# Nanobody variants against a RelE/ParE family toxin

The starting design was a nanobody with all three CDR loops resting on its target, a bacterial RelE/ParE family toxin from a type II toxin-antitoxin system. All structures and binding effects described here are computed, not measured, and may be mistaken.

Target sequence: MKIRILESAIEDLKRGYEFYEKLSKGLGGYFIDTLFSDIDSLQLYGGIHQRQFGYHRMLSKRFPFAIYYKVHEDTVIVYAILDCRQNPNKIQKRLNF

Starting design: DVQLVESGGGLVQAGGSLRLSCAASGFLLLLYPMYWGRQAPGKGREWVSGISPKSNRTAYASSVKGRFTISRDNAKNTLYLQMNNLKPEDTALYYCARSLYFRIPEDVDEFDHWGQGTQVTVSS

Predicted starting complex, target first:
Amino acid sequence: MKIRILESAIEDLKRGYEFYEKLSKGLGGYFIDTLFSDIDSLQLYGGIHQRQFGYHRMLSKRFPFAIYYKVHEDTVIVYAILDCRQNPNKIQKRLNF
Amino acid sequence: DVQLVESGGGLVQAGGSLRLSCAASGFLLLLYPMYWGRQAPGKGREWVSGISPKSNRTAYASSVKGRFTISRDNAKNTLYLQMNNLKPEDTALYYCARSLYFRIPEDVDEFDHWGQGTQVTVSS
Repeated sequence: MKIRILESAIEDLKRGYEFYEKLSKGLGGYFIDTLFSDIDSLQLYGGIHQRQFGYHRMLSKRFPFAIYYKVHEDTVIVYAILDCRQNPNKIQKRLNF
Repeated sequence: DVQLVESGGGLVQAGGSLRLSCAASGFLLLLYPMYWGRQAPGKGREWVSGISPKSNRTAYASSVKGRFTISRDNAKNTLYLQMNNLKPEDTALYYCARSLYFRIPEDVDEFDHWGQGTQVTVSS
């Protein structure tokens, strides 16, 4: 499967990187490495995760983040990468646009 | 704004070496897979090499495998291509590119941004 990450989801990764890097030097890099490893697994497991708000939702292995995606033909499209601790109404609002 | 600026091209004799650089601005290189492509006179764009955000995966076109090495320095926001044992058929405009496709695609049509390129000319 191909994996495409929308620019809005790249911005989500950038925000996470900046947040964790400010907490501890190198933690932003570890966050990015972990999230890319999670996303890379979708080459094999794309489409198996339970849905929320009309998107497949995969939980990150090591960070409190969820990866929201859809499968179109032979392509996984990652729409958002969101902190699980934020208000569910904000998550739903983000995903419906 | 997203910009990619290539440098390091020039005229070189067959068997020689060049190192190309690509300076990225307006985005963090570490968030994207990055690529080199080339366009020879009278030909379409050709995919040359790609590298993952973590530099743990690299890929090369069969025509350059073993001679070219892609690398990145995320701290300097810069992509590199080391070209060894250059041949006249390597003569082309070389450009760096990024893609929103996470896996390393071998198709130039999947790039979303690319630079203007740097000319490499290999004489016999």

Numbering is sequential along each chain, with no antibody scheme. In CDR1, binder L28, L30, L31 and Y32 covered a helical patch formed by target I10, K14, Y17 and I32. CDR2 met target D33, F36 and D40. CDR3 ran beside a strand, where binder L100 and F102 made backbone hydrogen bonds with target I5 and I3, respectively.

Every mutation was in the binder. Each variant was compared with the current lead, and its mutations were kept only if it ranked higher.

## P53Q

Binder P53, in CDR2, lay against target F36. With glutamine there, the variant ranked far higher and became the current lead. Q53 still touched F36, and binder K54 gained a salt bridge to target D33, although binder R57 and E110 lost theirs. Removing proline's backbone constraint may have let the loop settle more favorably.

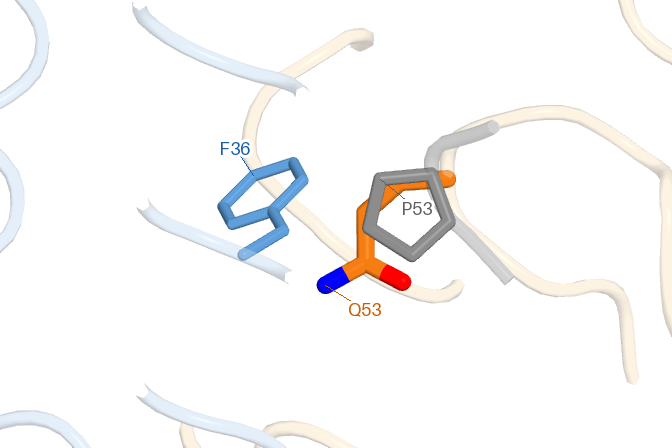
P53Q beside target F36, with the old side chain gray, the new one orange and the target's residues blue. In every panel, a dashed line is a polar contact in that particular model; the description keeps to bonds found in a majority of the models.

## L31Y, L100W and R103S

Binder L31 touched target I10, K14 and I32, L100 bonded to the backbone of target I5, and R103 engaged target D40 and Q43. The variant came out behind in the prediction. Y31 added target L13 and F36, and W100 reached target R4, but S103 gave up arginine's salt bridge and hydrogen bond. Those polar losses may have outweighed the extra packing.

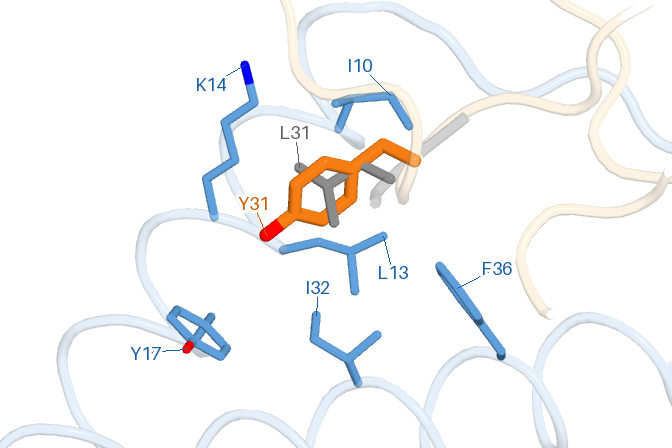
L31Y among target I10, L13, K14, Y17, I32 and F36.

## R98W and Y101E

In CDR3, R98 formed a salt bridge with target E7, while Y101 lay across target K2 and R4. Replacing both was expected to hurt greatly. The complex could not be modelled reliably, so the new contacts are unknown. Losing the charge pair with E7 is one possible cause.

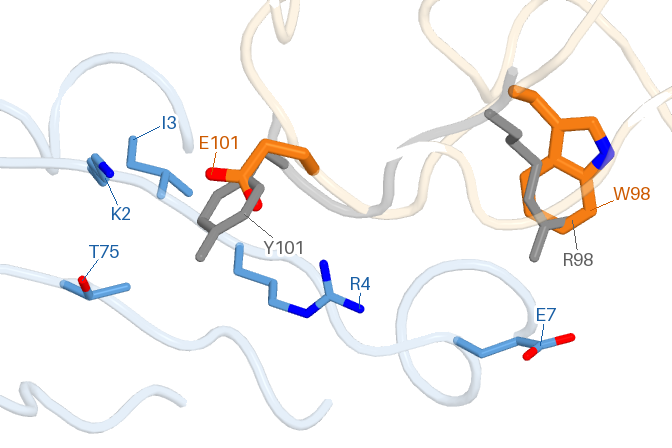
R98W and Y101E near target K2, R4 and E7.

## L31Y, K54R and E106S

Binder L31 sat against target I10, K14 and I32, K54 paired with target D33, and E106 had no stable partner. This variant ranked about level with the current lead. Y31 again added target L13 and F36, and R54 kept the salt bridge while reaching F36. However, binder Y32 left target I10 and binder L100 lost its backbone hydrogen bond, so gains and losses may have cancelled.

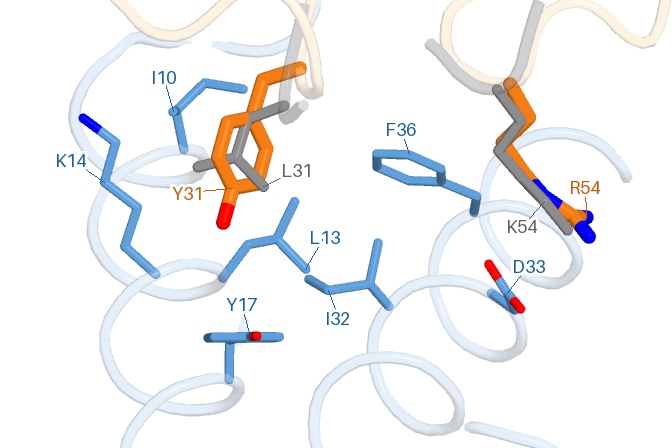
L31Y and K54R with target I10, L13, K14, I32, D33 and F36.

## L30A

Binder L30 leaned on the ring of target Y17. Trimmed to alanine, the design ranked lower. A30 missed Y17 and only grazed target F36, suggesting that a methyl group is too short to cover this aromatic surface.

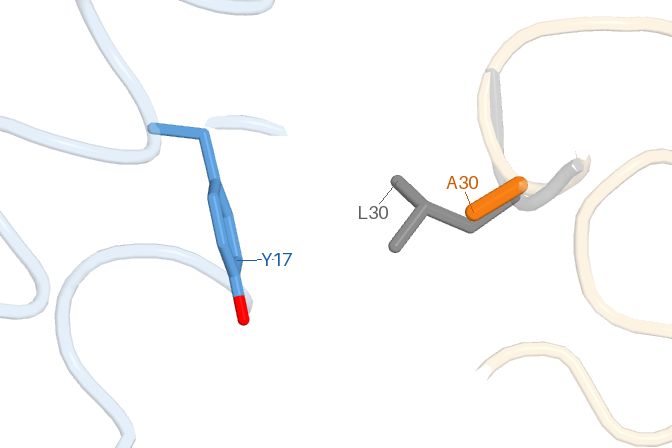
L30A beside target Y17.

## K54R

Binder K54 met target D33 through both packing and a salt bridge. Arginine, tried alone, came out behind. R54 preserved both interactions, but binder L31 lost target I32 and binder L100 lost its bond to target I5. The bulkier charged group may have shifted how the other loops sat.

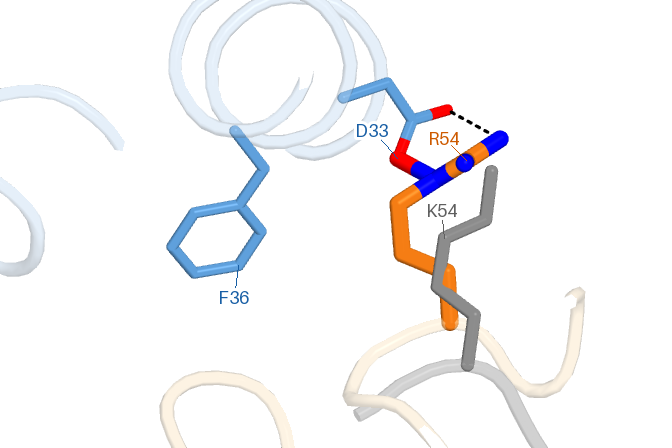
K54R near target D33 and F36.

## L30M, Y32L and S55G

In CDR1, L30 touched target Y17 and Y32 touched target I10, while S55 in CDR2 made no lasting contact. The combination ranked higher, and all three mutations entered the current lead. M30 and L32 kept the same partners, and binder L31 now reached target L13. CDR1 may have fitted the helical patch more closely, though no single mutation can be credited.

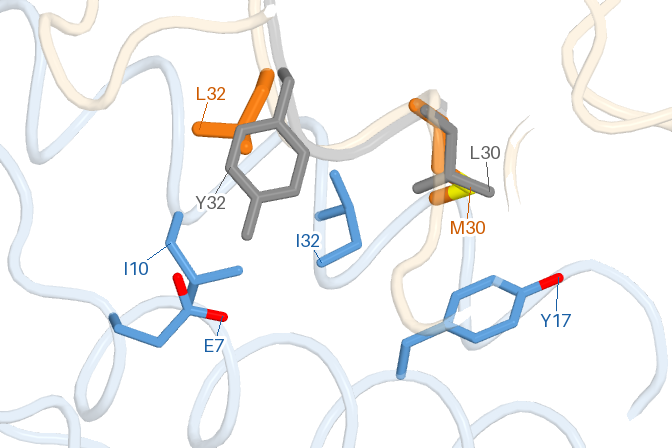
L30M and Y32L with target E7, I10, Y17 and I32.

## L28N, Q53T and E110D

Binder L28 covered target K14 and Y17, Q53 touched target F36, and E110 was again paired with target K2. The variant fell far behind in the prediction. T53 retained F36, but N28 had no stable contact and the shorter D110 scarcely reached K2. Giving up both nonpolar cover and a salt bridge probably contributed.

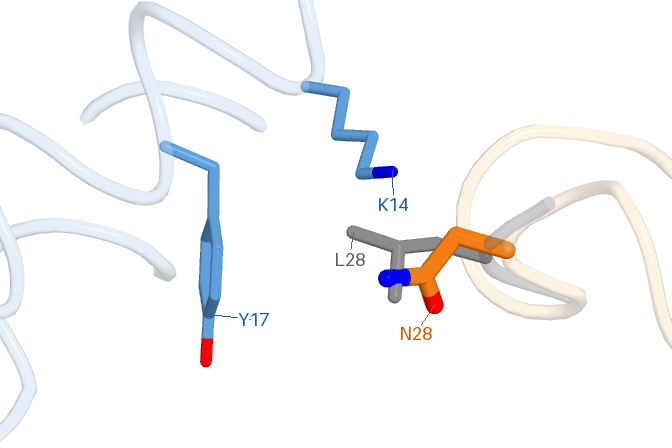
L28N near target K14 and Y17.

## L28S, K54P and F102L

Binder L28 rested on target K14 and Y17, K54 paired with target D33, and F102 nestled among target I3, I5, F36, I39 and D40. Changing all three ranked far lower. S28 only brushed K14, P54 lost the salt bridge, and L102 fell short of I39 and D40. Every loop lost contact, so the cost may have been shared.

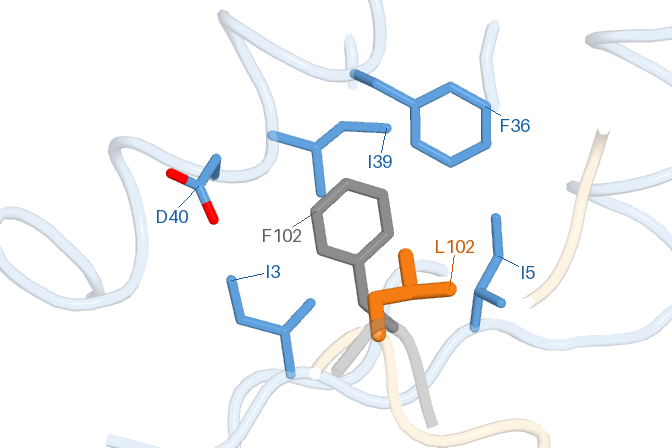
F102L among target I3, I5, F36, I39 and D40.

## Y101D

The ring of binder Y101 lay against target K2 and R4. Aspartate left the ranking essentially unchanged and was not kept. D101 formed a salt bridge with R4, so on this basic stretch a charge pair apparently made up for the lost packing.

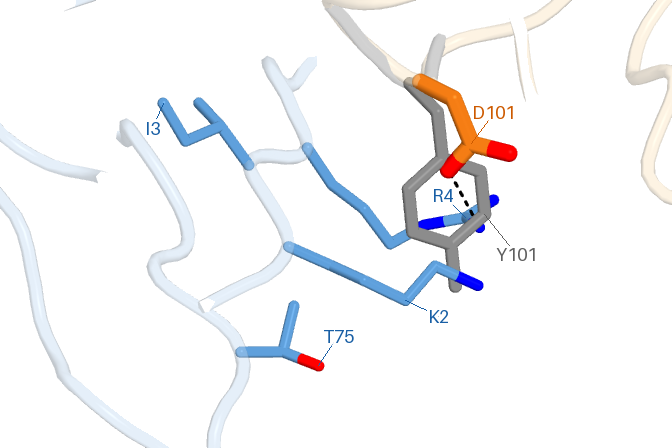
Y101D with target K2, I3, R4 and T75.

## Q53L and F102H

Binder Q53 and F102 both touched target F36, with F102 also contacting target I3, I5, I39 and D40. Together, the mutations were expected to hurt badly. L53 kept F36, but H102 lost I39 and D40, and binder R103 no longer lay against target Q43. A smaller, more polar ring probably suited this largely hydrophobic site poorly, although Q53L may also have mattered.

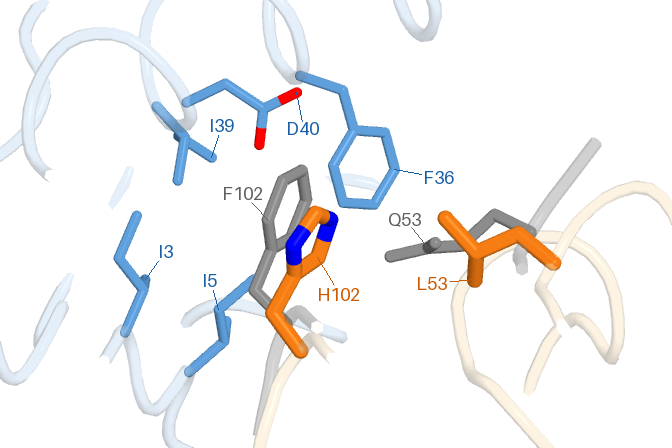
Q53L and F102H with target I3, I5, F36, I39 and D40.

## S52N and P105V

Neither S52 in CDR2 nor P105 in CDR3 touched the target consistently. The variant came out far ahead and became the current lead. N52 and V105 had no stable partners either, so their contacts do not explain the gain. An effect on loop shape or flexibility is possible.

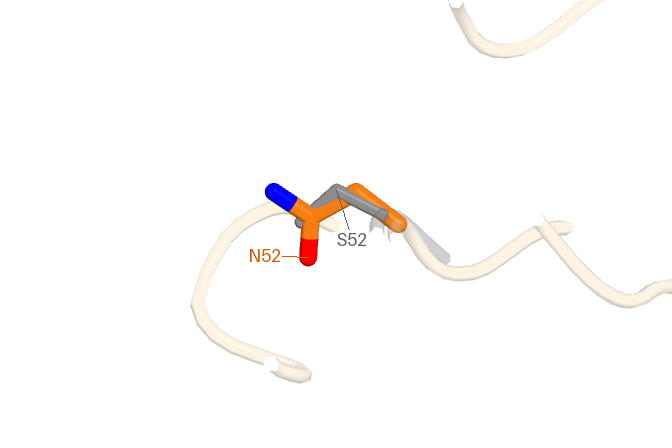
S52N, with no target residue close enough to be drawn.

## L28T, L31W and L32Q

These CDR1 leucines spanned the helical patch: L28 on target K14 and Y17, L31 now on target I10, L13, K14, I32 and F36, and L32 on target I10. Their replacement ranked far lower. T28 just skimmed K14, Q32 lost I10, and W31 traded F36 for Y17. Two polar side chains around a bulky ring probably matched this surface less well.

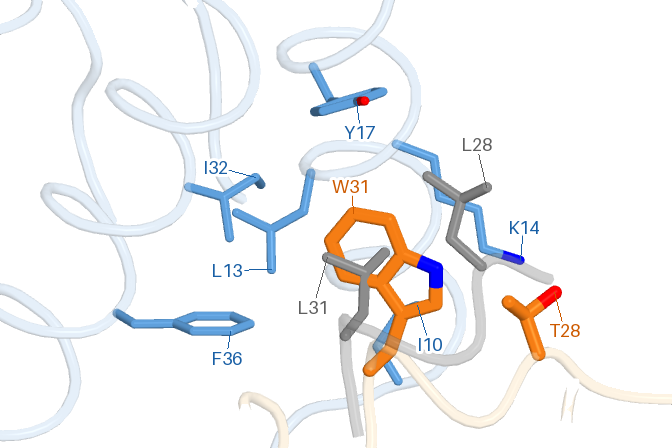
L28T and L31W with target I10, L13, K14, Y17, I32 and F36.

## L31V

Binder L31 reached from target I10, L13 and K14 across to target I32 and F36. Valine alone was expected to hurt. V31 lost K14 and I32, and although binder M30 picked up I32, the shorter side chain seems to have filled the space less completely.

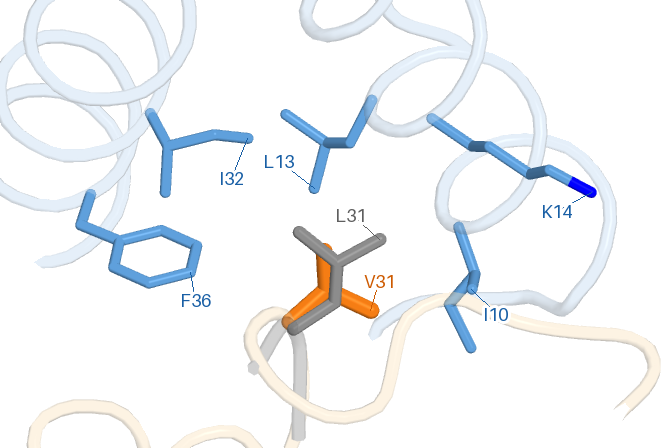
L31V among target I10, L13, K14, I32 and F36.

## M30L, L32Y and Y101D

Binder M30 touched target Y17, L32 touched target I10, and Y101 lay on target K2 and R4. Restoring the two original CDR1 residues alongside Y101D put the variant far behind. L30 and Y32 kept those partners, L30 added target I32, and D101 paired with K2, but binder L31 lost target L13 and F36. Since Y101D alone had made little difference in an earlier lead, poorer CDR1 seating is the likelier cause.

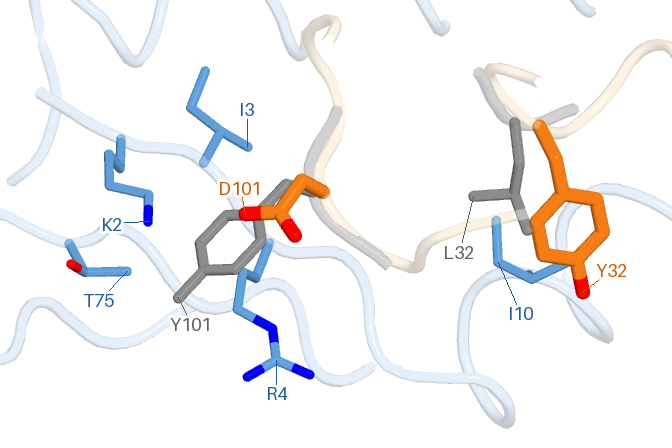
L32Y and Y101D near target K2, R4 and I10.

## L31V and F102R

Binder L31 occupied the helical patch, and F102 sat among target I3, I5, F36, I39 and D40. This pair of mutations ranked far lower. V31 retained only target L13 and F36. R102 lost I39 and formed a salt bridge with D40, while binder R103 lost its own bridge to that residue. Beyond valine's likely cost, arginine seems to have brought charge into a nonpolar site merely to replace an existing pair.

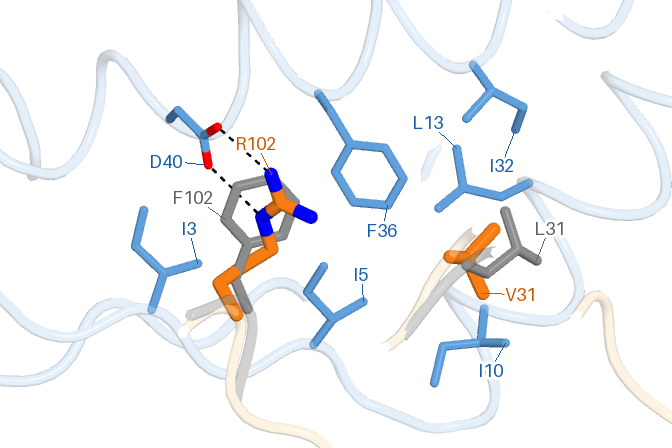
L31V and F102R with target I3, I5, I10, L13, I32, F36 and D40.

## M30V, L100W and F102I

Binder M30 covered target Y17, L100 bonded to target I5, and F102 reached from the strand to target F36, I39 and D40. The prediction placed this variant far behind. Both backbone bonds survived and W100 added target R4, but V30 lost Y17 and I102 lost F36 and D40. The smaller, beta-branched side chains probably lacked the reach of those they replaced.

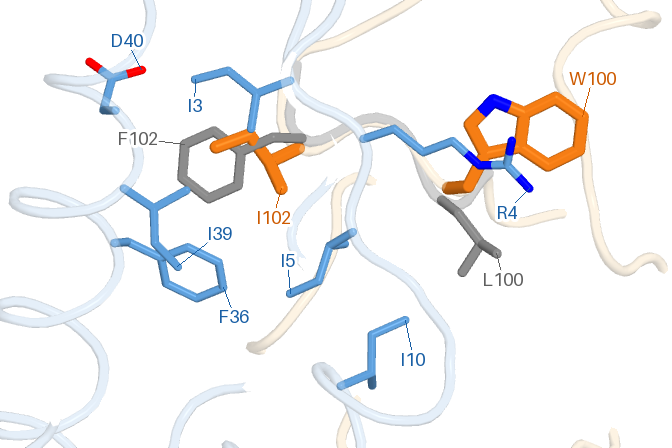
L100W and F102I with target I3, R4, I5, F36, I39 and D40.

## L28V

Binder L28 lay over target K14 and Y17. Shortening it to valine ranked lower. V28 held K14 but missed Y17, which suggests that length matters here as well as nonpolar character.

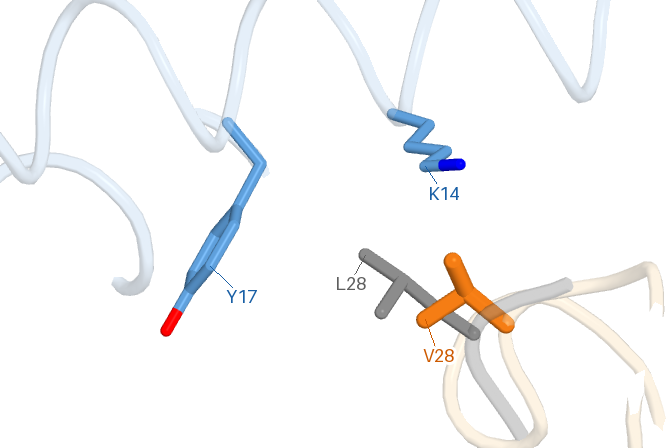
L28V beside target K14 and Y17.

## L100M

Binder L100 engaged target I5 through its backbone. Methionine came out about even and was not kept. M100 preserved the hydrogen bond and added contact with target L6 and E7, which apparently contributed little.

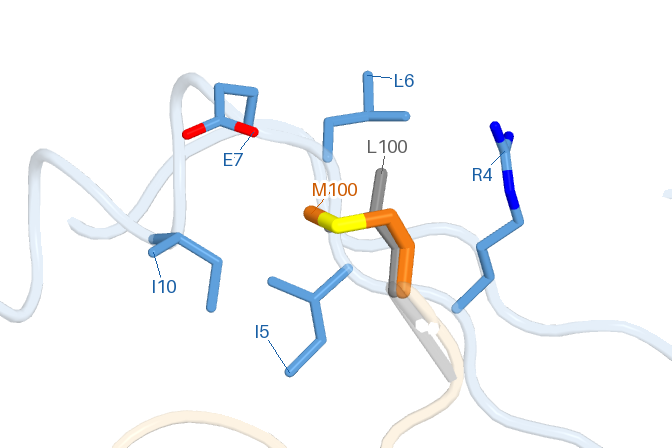
L100M near target R4, I5, L6, E7 and I10.

## The final design

The best design overall was the variant that added S52N and P105V to P53Q, L30M, Y32L and S55G. It ranked far higher than the start, and its interface was predicted with confidence.

Final design: DVQLVESGGGLVQAGGSLRLSCAASGFLLMLLPMYWGRQAPGKGREWVSGINQKGNRTAYASSVKGRFTISRDNAKNTLYLQMNNLKPEDTALYYCARSLYFRIVEDVDEFDHWGQGTQVTVSS

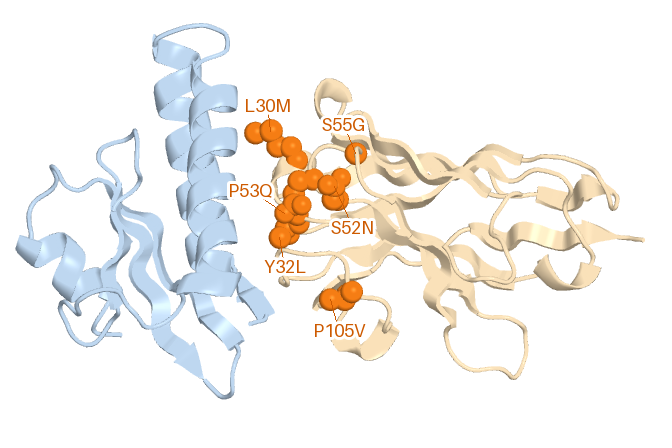
The whole final complex, with the target pale blue, the binder pale orange and side chains that differ from the start as orange spheres.

## What this target wants from a binder

On the helical patch, the predictions favor nonpolar CDR1 side chains with enough reach: L28 and M30 against target Y17, L31 between the helices, and L32 on target I10. Shortening position 28, 30 or 31 was enough to lower the ranking.

Along the target's strand, they favor backbone pairing through binder positions 100 and 102, with phenylalanine at 102 extending to target F36, I39 and D40. Every variant that replaced F102 ranked far lower, though each carried other mutations. Positions 100 and 101 were more tolerant, accepting methionine and aspartate, respectively.

Around this core, the favored design sets binder K54, R98 and R103 against target D33, E7 and D40, respectively. Lysine was preferred to arginine at 54, and glutamine to proline at 53, beside target F36. Binder N52 and V105 together were expected to help despite making no stable contact.

The predictions argue against short or polar replacements on the helical patch, against removing the partners of the target's acidic residues, and against assuming that a larger side chain will help simply because it touches more of the target.